# Designing a minibinder for a DUF2513 protein

How can a helical binder cover exposed hydrophobic side chains when hydroxyls, backbone groups and acidic residues lie among them? That is the problem posed by this site on a DUF2513 domain-containing protein from Cyanophyceae, where strands, loops and a helix meet. All structures here are computed, and each change in binding is a structure predictor's rating of the interface, not a measurement.

Target sequence: MKRDMELIKKILLHIEVSPNFNEPIQTSVDGYEIIDYMYHVKLLREAGFIEIFTNQPISVMGTVPSYFPTCLTWEGHEFLEATKNPTIWKKVMLTIKEKGSGIPIEILKALLIKESLKQFGL

Starting binder, 93 residues: SEERRRKEELAEEFEREADRIASELLAAFEDYKREHPVKVDEEKVRKVLVRAKREMRKVFERSAETGDERELYEAIHKILEKVVKEFLRIANQ

Folding the sequences together gives this model.
Amino acid sequence: MKRDMELIKKILLHIEVSPNFNEPIQTSVDGYEIIDYMYHVKLLREAGFIEIFTNQPISVMGTVPSYFPTCLTWEGHEFLEATKNPTIWKKVMLTIKEKGSGIPIEILKALLIKESLKQFGL
Amino acid sequence: SEERRRKEELAEEFEREADRIASELLAAFEDYKREHPVKVDEEKVRKVLVRAKREMRKVFERSAETGDERELYEAIHKILEKVVKEFLRIANQ
Repeated sequence: MKRDMELIKKILLHIEVSPNFNEPIQTSVDGYEIIDYMYHVKLLREAGFIEIFTNQPISVMGTVPSYFPTCLTWEGHEFLEATKNPTIWKKVMLTIKEKGSGIPIEILKALLIKESLKQFGL
Repeated sequence: SEERRRKEELAEEFEREADRIASELLAAFEDYKREHPVKVDEEKVRKVLVRAKREMRKVFERSAETGDERELYEAIHKILEKVVKEFLRIANQ
């Protein structure tokens, strides 16, 4: 499965705006298959950006595991806030496009931090 | 008949899978309760699981007729999502 950076941002925004702390977030978004959604939730959990209801995902008959995100971690909030600056986000996405797809999420975070530091003159 | 016996064996397999998933959901909720000490109406929890197992069996039966594994995953995931939401509502009352 291929990573979709716009889907990652959408998932984080969806969790942030959820009205119920400690309740699972709706785990689908129009325009995306549930399997793709769950793959990106897996990546966000592995990156330490979200918490999930279960410590173990639930697999149905050996298929793709199901995750039930509940909230953003501190690091997840920081990553999301960095993506909200449209100037920074645009620059980072253009850099990724020039270098091709497949940038690890840790590299994306580092690029967002780098561009943010530039905005502060550091 | 052979078809009847085959249907009975398949129904037993579906029952075992529904029981396994229900056990995983219950174990996850026990971990949650351990980390978040709350009063929980255990009868409501039991009723949620009974309903969920019944719903899962219907999805398994439909999937066996169609052979559509994507529909199976999506339908079961929706049932799991509903159960998890109901568990947390019970815990956060």

Every substitution is in the binder. Each variant is built on and compared with the running best, initially the starting design.

## The third helix and its flanking contacts

His77, in the binder's third helix, hydrogen-bonds to target Thr27 and Ser66 and touches Ile34, Met38 and Phe68. What does His77Leu do?

It is predicted to be harmless, and the running best stands. Leucine rests against target Ile34 and Met38 but makes neither hydrogen bond. Nonpolar burial may make up for those losses.

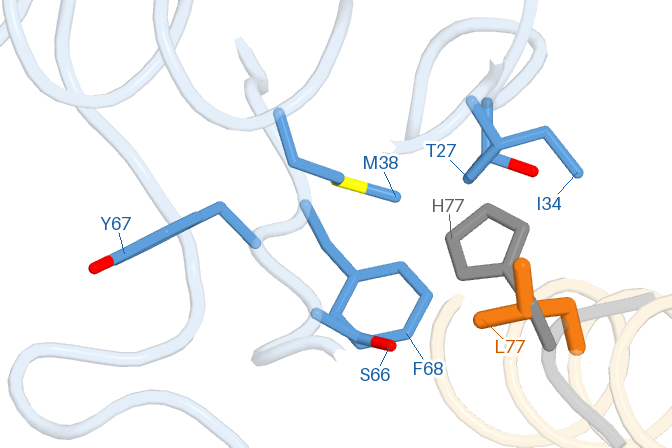
His77Leu near target Thr27, Ile34, Met38, Ser66 and Phe68, with the old side chain gray, the new one orange and target residues blue. Throughout, dashed lines are the polar contacts of just the one model drawn; the text goes by what most predictions agree on, which may be fewer bonds.

Binder Leu25 touches target Ile58, binder Tyr32 touches target Phe53, and binder Tyr73 lies against target Ile34, Ile35 and Val64 while hydrogen-bonding to Ser66 and the Pro65 backbone. How does Leu25Asp/Tyr32His/Tyr73Phe fare?

It is predicted to bind more weakly and is dropped. No reliable arrangement of the complex emerges, so new contacts cannot be read. A charge beside target Ile58 or the missing tyrosine hydroxyl could be costly, but the three effects cannot be separated.

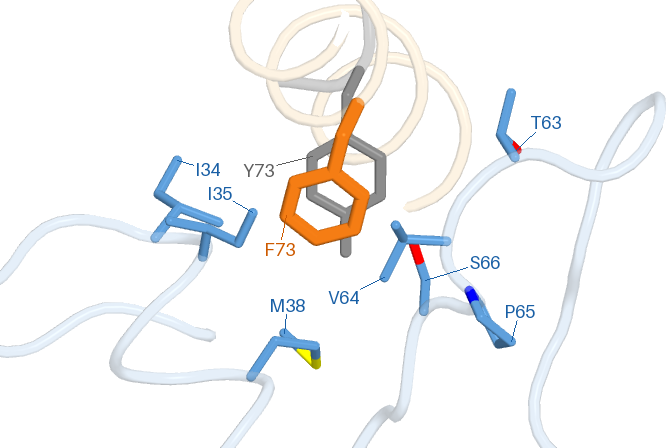
Tyr73Phe with target Ile34, Ile35, Val64, Pro65 and Ser66.

## The side facing target Pro24 and Phe53

Binder Glu81 hydrogen-bonds to target Thr27, Val84 touches target Pro24, Phe53 and Phe68, and Leu88 touches target Glu23, Pro24 and Phe53. What follows from Glu81Val/Val84Phe/Leu88Ile?

The variant comes out ahead in the prediction and becomes the running best. Val81 trades hydrogen bonds for packing against target Gln26 and Phe68. Phe84 keeps valine's partners and adds target Ile58, while Ile88 retains target Glu23 and Phe53. Fuller coverage of a hydrophobic patch is a plausible reason, though the credit belongs to the set.

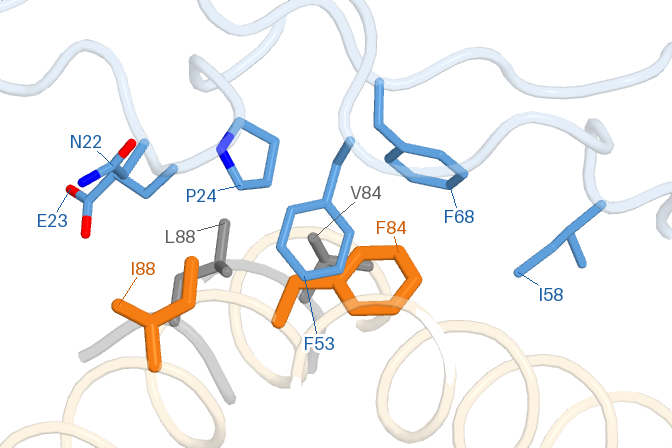
Val84Phe and Leu88Ile with target Glu23, Pro24, Phe53, Ile58 and Phe68.

The binder's new Ile88 sits against target Glu23 and Phe53. What is the effect of Ile88Lys?

Binding is predicted to diminish, so isoleucine stays. Lysine touches target Asn22 and Glu23 and hydrogen-bonds to the Asn22 backbone, but it leaves Phe53 and forms no salt bridge. The nonpolar contact appears to be worth more than the polar replacement.

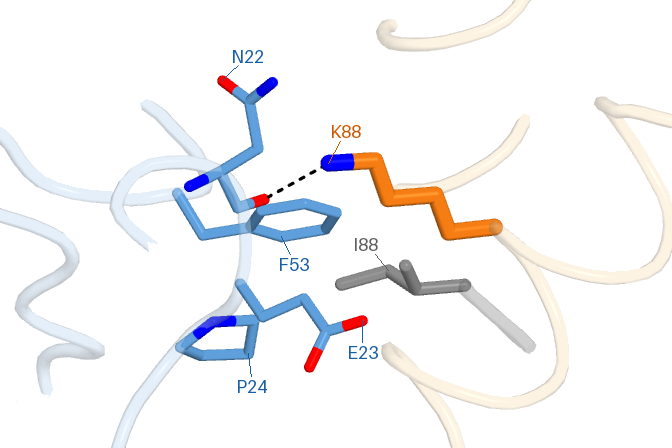
Ile88Lys with target Asn22, Glu23, Pro24 and Phe53.

His36 lies in a binder loop and has no lasting contact with the target. Does His36Phe matter?

The prediction is essentially unchanged, and histidine is kept. Phenylalanine finds no consistent partner either, so its hydrophobic ring presumably has nothing on the target to cover.

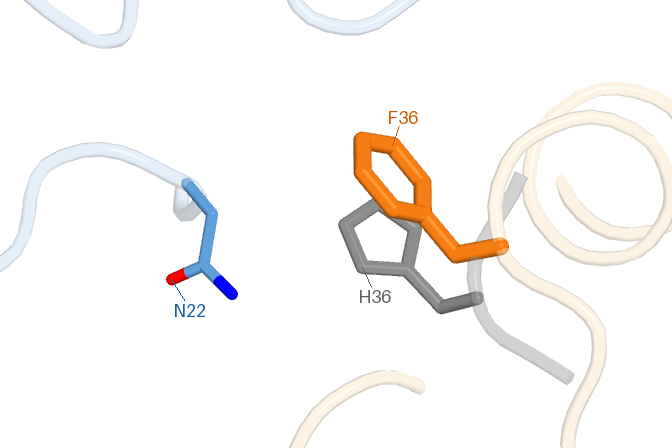
His36Phe with target Asn22.

Binder Arg20 hydrogen-bonds to the target Ser59 backbone, Lys78 grazes target Gln26, and Val81 touches target Gln26 and Phe68. Where does Arg20Trp/Lys78Tyr/Val81Pro land?

It is inferior by the score and is set aside. Trp20 only brushes target Ser59, Tyr78 settles against Gln26, and Pro81 adds target Pro24. Binder Tyr32 and Ile88 lose target Phe53, and Phe84 loses target Phe68. Proline lacks the amide hydrogen a helix needs and may distort this one, but the lost arginine bond could also contribute.

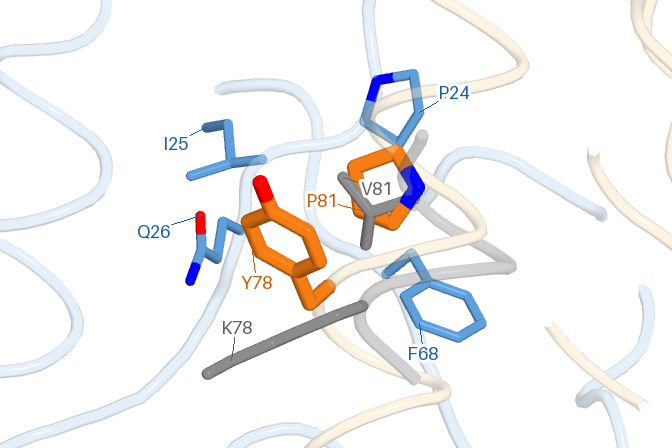
Val81Pro and Lys78Tyr with target Pro24, Ile25, Gln26 and Phe68.

Leu25, in the binder's first helix, leans on target Ile58. What happens with Leu25Phe?

The variant is predicted to bind more weakly, and leucine remains. The ring reaches target Phe53 as well as Ile58, but contacts shift around it: binder Glu24 loses target Ile58, Phe84 loses target Phe68, and Ile88 loses target Glu23. The extra bulk may unsettle its neighbors' packing.

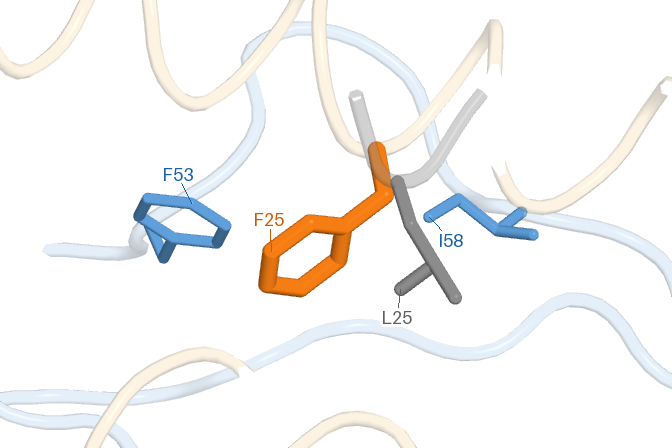
Leu25Phe with target Phe53 and Ile58.

## The central patch and the edge at target Glu23

Binder Leu80, midway along the third helix, contacts target Ile58 and Phe68. How does Leu80Ile compare?

It is predicted to be harmless, without displacing the running best. Isoleucine keeps both partners amid some shuffling of nearby hydrogen bonds. Matching size and hydrophobicity seem to matter more than where the side chain branches.

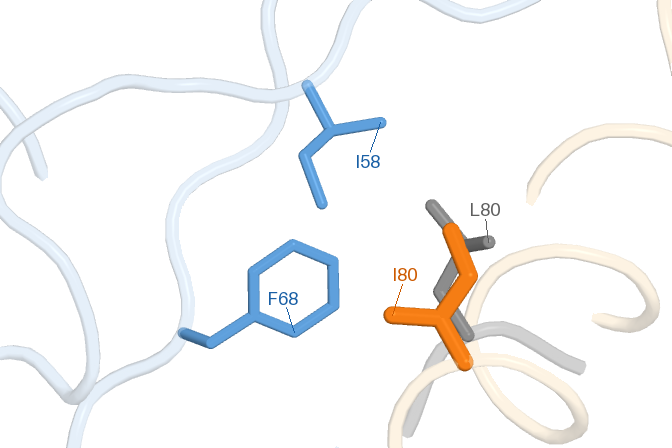
Leu80Ile with target Ile58 and Phe68.

One turn earlier, binder Ile76 touches target Val60. What does Ile76Val change?

The two designs are about level in the prediction, so Ile76 stays. Valine still reaches target Val60, suggesting that the extra carbon is dispensable.

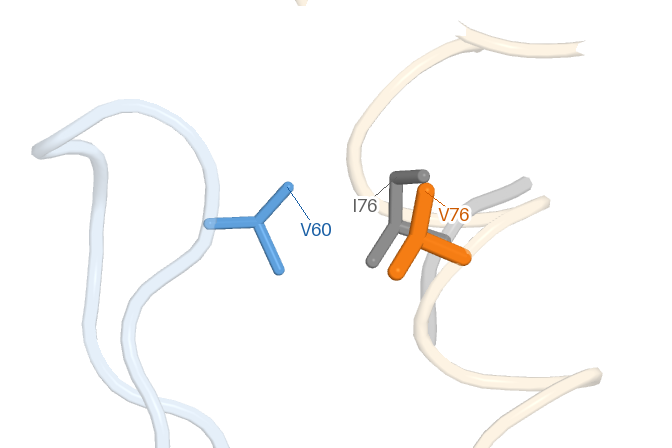
Ile76Val with target Val60.

Binder Leu80 still meets target Ile58 and Phe68. What does the model make of Leu80Lys?

The substitution is predicted to be harmful and is not kept. Lysine retains both contacts and adds hydrogen bonds to target Ser66 and the Ile58 backbone. These probably fail to repay the cost of stripping water from a charge in hydrophobic surroundings.

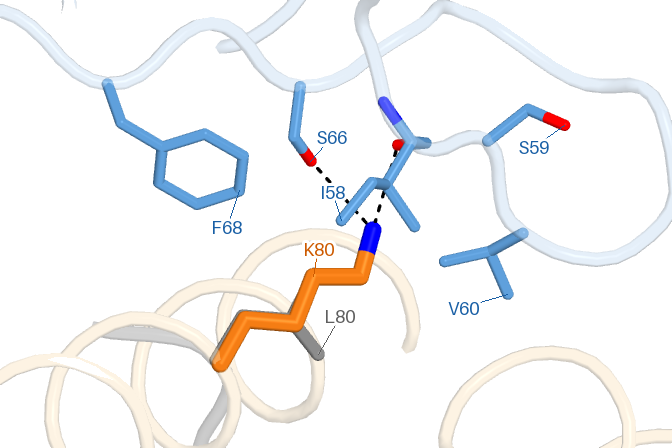
Leu80Lys with target Ile58, Ser59, Val60, Ser66 and Phe68.

Farther along the helix, binder Lys85 lies against target Glu23. How does Lys85Ile turn out?

It is predicted to boost binding and joins the running best. Isoleucine touches both target Glu23 and Pro24, and binder Arg89 now forms a salt bridge with Glu23. Lysine had no such bridge, so the change may improve packing while letting a better-placed positive charge pair with the acid.

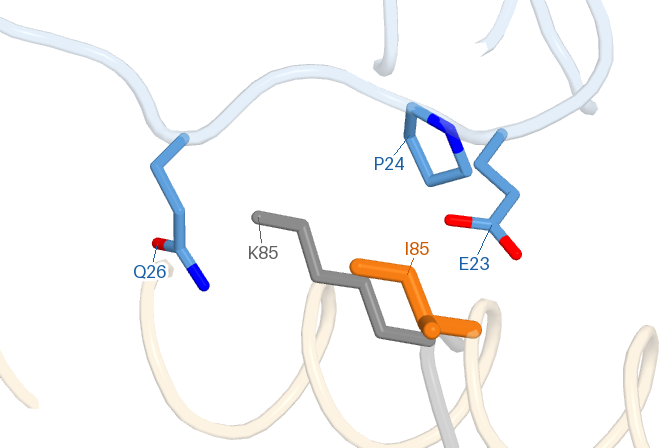
Lys85Ile with target Glu23, Pro24 and Gln26.

Binder Glu24 touches target Ile58, Ala28 touches target Thr54, and Leu80 touches target Ile58 and Phe68. What comes of Glu24Asp/Ala28Glu/Leu80Phe?

This variant falls far behind in the prediction and is discarded. Asp24 keeps target Ile58, Glu28 adds target Phe53 and a hydrogen bond to the Asn55 backbone, and Phe80 spreads onto target Phe53 and Thr54. Binder Phe84 loses target Ile58 and Phe68, suggesting that the rings compete for space, though this variant alone cannot assign blame.

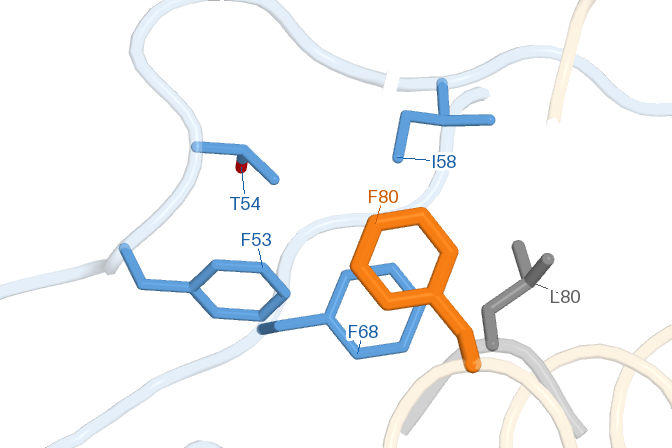
Leu80Phe in the triple variant, with target Phe53, Thr54, Ile58 and Phe68.

What does Leu80Phe do on its own to the binder position facing target Ile58 and Phe68?

It is predicted to bind much more weakly, so leucine stays. The ring adds target Val60 and Ser66 to its partners, while the salt bridge from binder Arg89 to target Glu23 disappears. An oversized side chain may shift the helix. This substitution could account for the triple variant's decline without its companions.

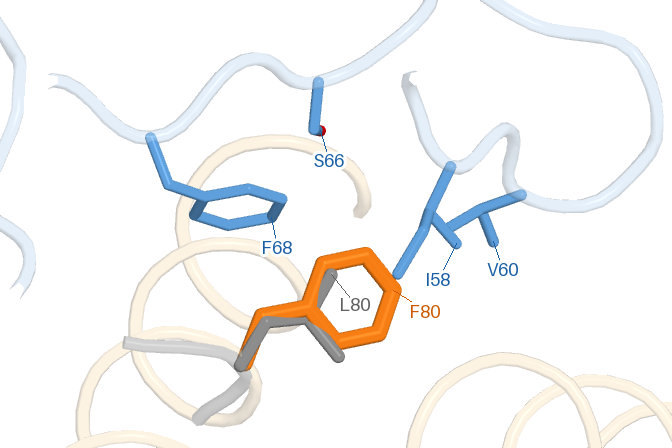
Leu80Phe alone, with target Ile58, Val60, Ser66 and Phe68.

How does Leu80Trp fare at the same spot beside target Ile58 and Phe68?

It is far inferior by the score and is rejected. The model cannot place the binder with confidence, leaving no contacts to interpret. Together with phenylalanine, the result suggests too little room for a rigid aromatic ring.

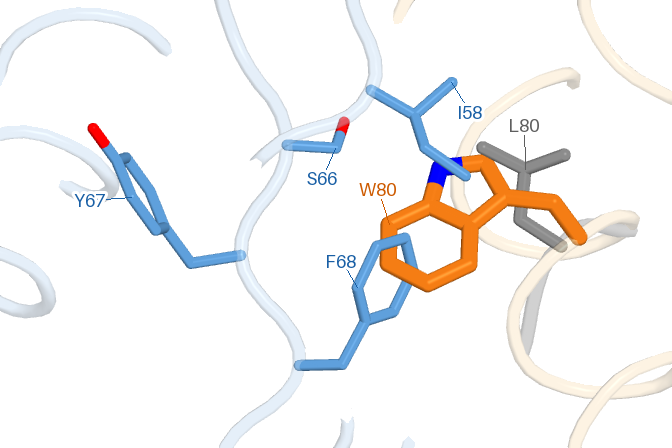
Leu80Trp laid onto the earlier design's pose, with target Ile58, Ser66, Tyr67 and Phe68.

## From target Glu33 back toward the center

Near the start of the third helix, binder Arg70 now hydrogen-bonds to the backbone of target Val29 and Tyr32. What is the result of Arg70Asn?

The substitution is predicted to be helpful and is carried forward. Asparagine rests against target Glu33 and hydrogen-bonds to the Ile34 backbone. Binder Phe14 also gains target Met61, although Ile85 loses target Pro24. A short amide may bond to the backbone at less cost in flexibility than a long arginine.

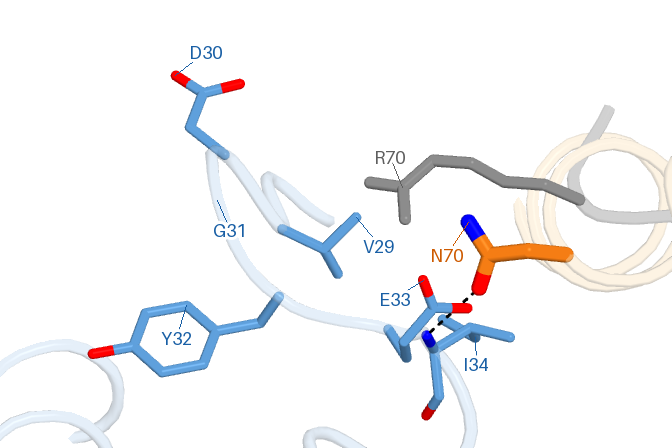
Arg70Asn with target Val29, Tyr32, Glu33 and Ile34.

In this running best, binder Leu80 again contacts target Ile58 and Phe68. What about Leu80Met?

Predicted binding is about the same, and leucine is retained. Methionine keeps both partners. Being uncharged and flexible, it can probably adapt to a space that suits neither lysine nor the aromatic rings.

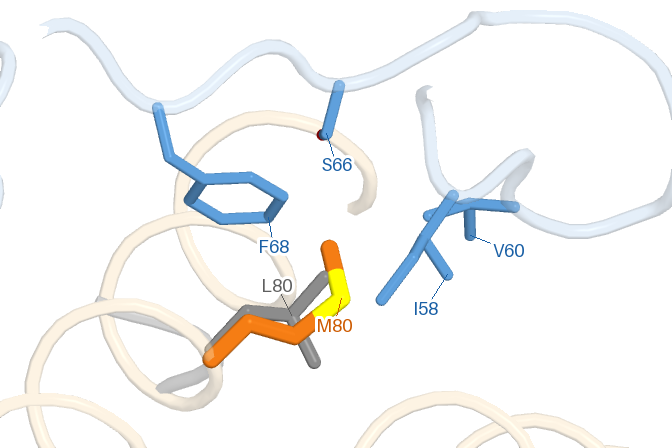
Leu80Met with target Ile58, Val60, Ser66 and Phe68.

Binder Arg20 bonds to the target Ser59 backbone, and Asn70 to the target Ile34 backbone. Binder Tyr73 now covers target Ile34, Val60, Met61 and Val64 and hydrogen-bonds to Thr63. How does Arg20Lys/Asn70Arg/Tyr73Gln perform?

It comes out behind in the prediction and is not adopted. Lys20 scarcely reaches target Ser59, Arg70 forms a salt bridge with target Glu33, and Gln73 loses target Val60, Met61 and the hydrogen bond. Restoring arginine undoes an earlier predicted gain, so the other two substitutions cannot be judged individually.

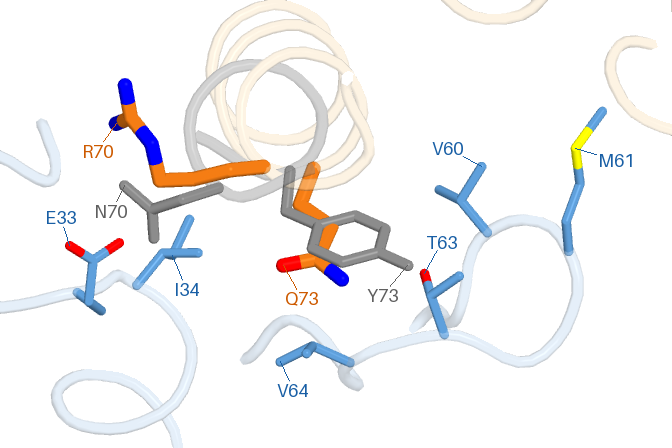
Tyr73Gln and Asn70Arg with target Glu33, Ile34, Val60, Met61, Thr63 and Val64.

## The whole interface

The best design carries Arg70Asn/Glu81Val/Val84Phe/Lys85Ile/Leu88Ile. It is predicted to bind much more tightly than the start, with a confidently modelled interface.

Final binder: SEERRRKEELAEEFEREADRIASELLAAFEDYKREHPVKVDEEKVRKVLVRAKREMRKVFERSAETGDENELYEAIHKILVKVFIEFIRIANQ

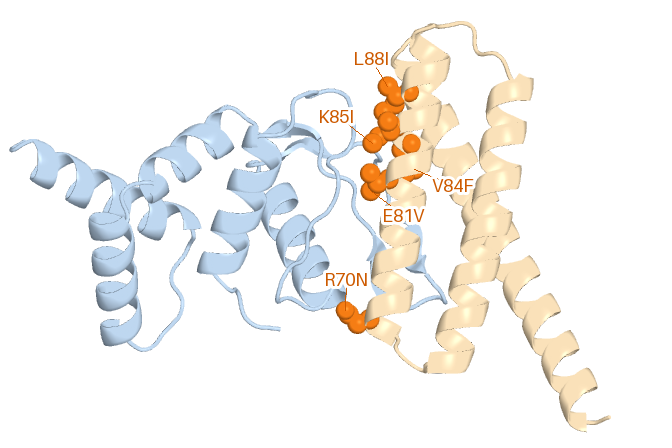
The final complex, with the target pale blue, the binder pale orange and side chains that differ from the start as orange spheres.

The predictions favor a largely nonpolar third helix laid across target Pro24, Phe53, Ile58 and Phe68. Binder position 80 suits leucine, isoleucine or methionine. Val81, Phe84 and Ile88 are favored as a group, with isoleucine at 85 beside target Glu23 and Arg89 supplying the salt bridge. Leucine is preferred at 25, while 76 accepts isoleucine or valine and 77 accepts histidine or leucine.

Toward the other end of the site, the predictions favor asparagine over arginine at binder position 70. Arg20 and Tyr73 are reasonable to keep, although they were changed only in combinations.

The predictions disfavor aromatic rings at binder position 80, phenylalanine at 25, lysine at 80 or 88 and, less certainly, proline at 81. On this target, extra contacts do not reliably offset a side chain of unsuitable size or charge.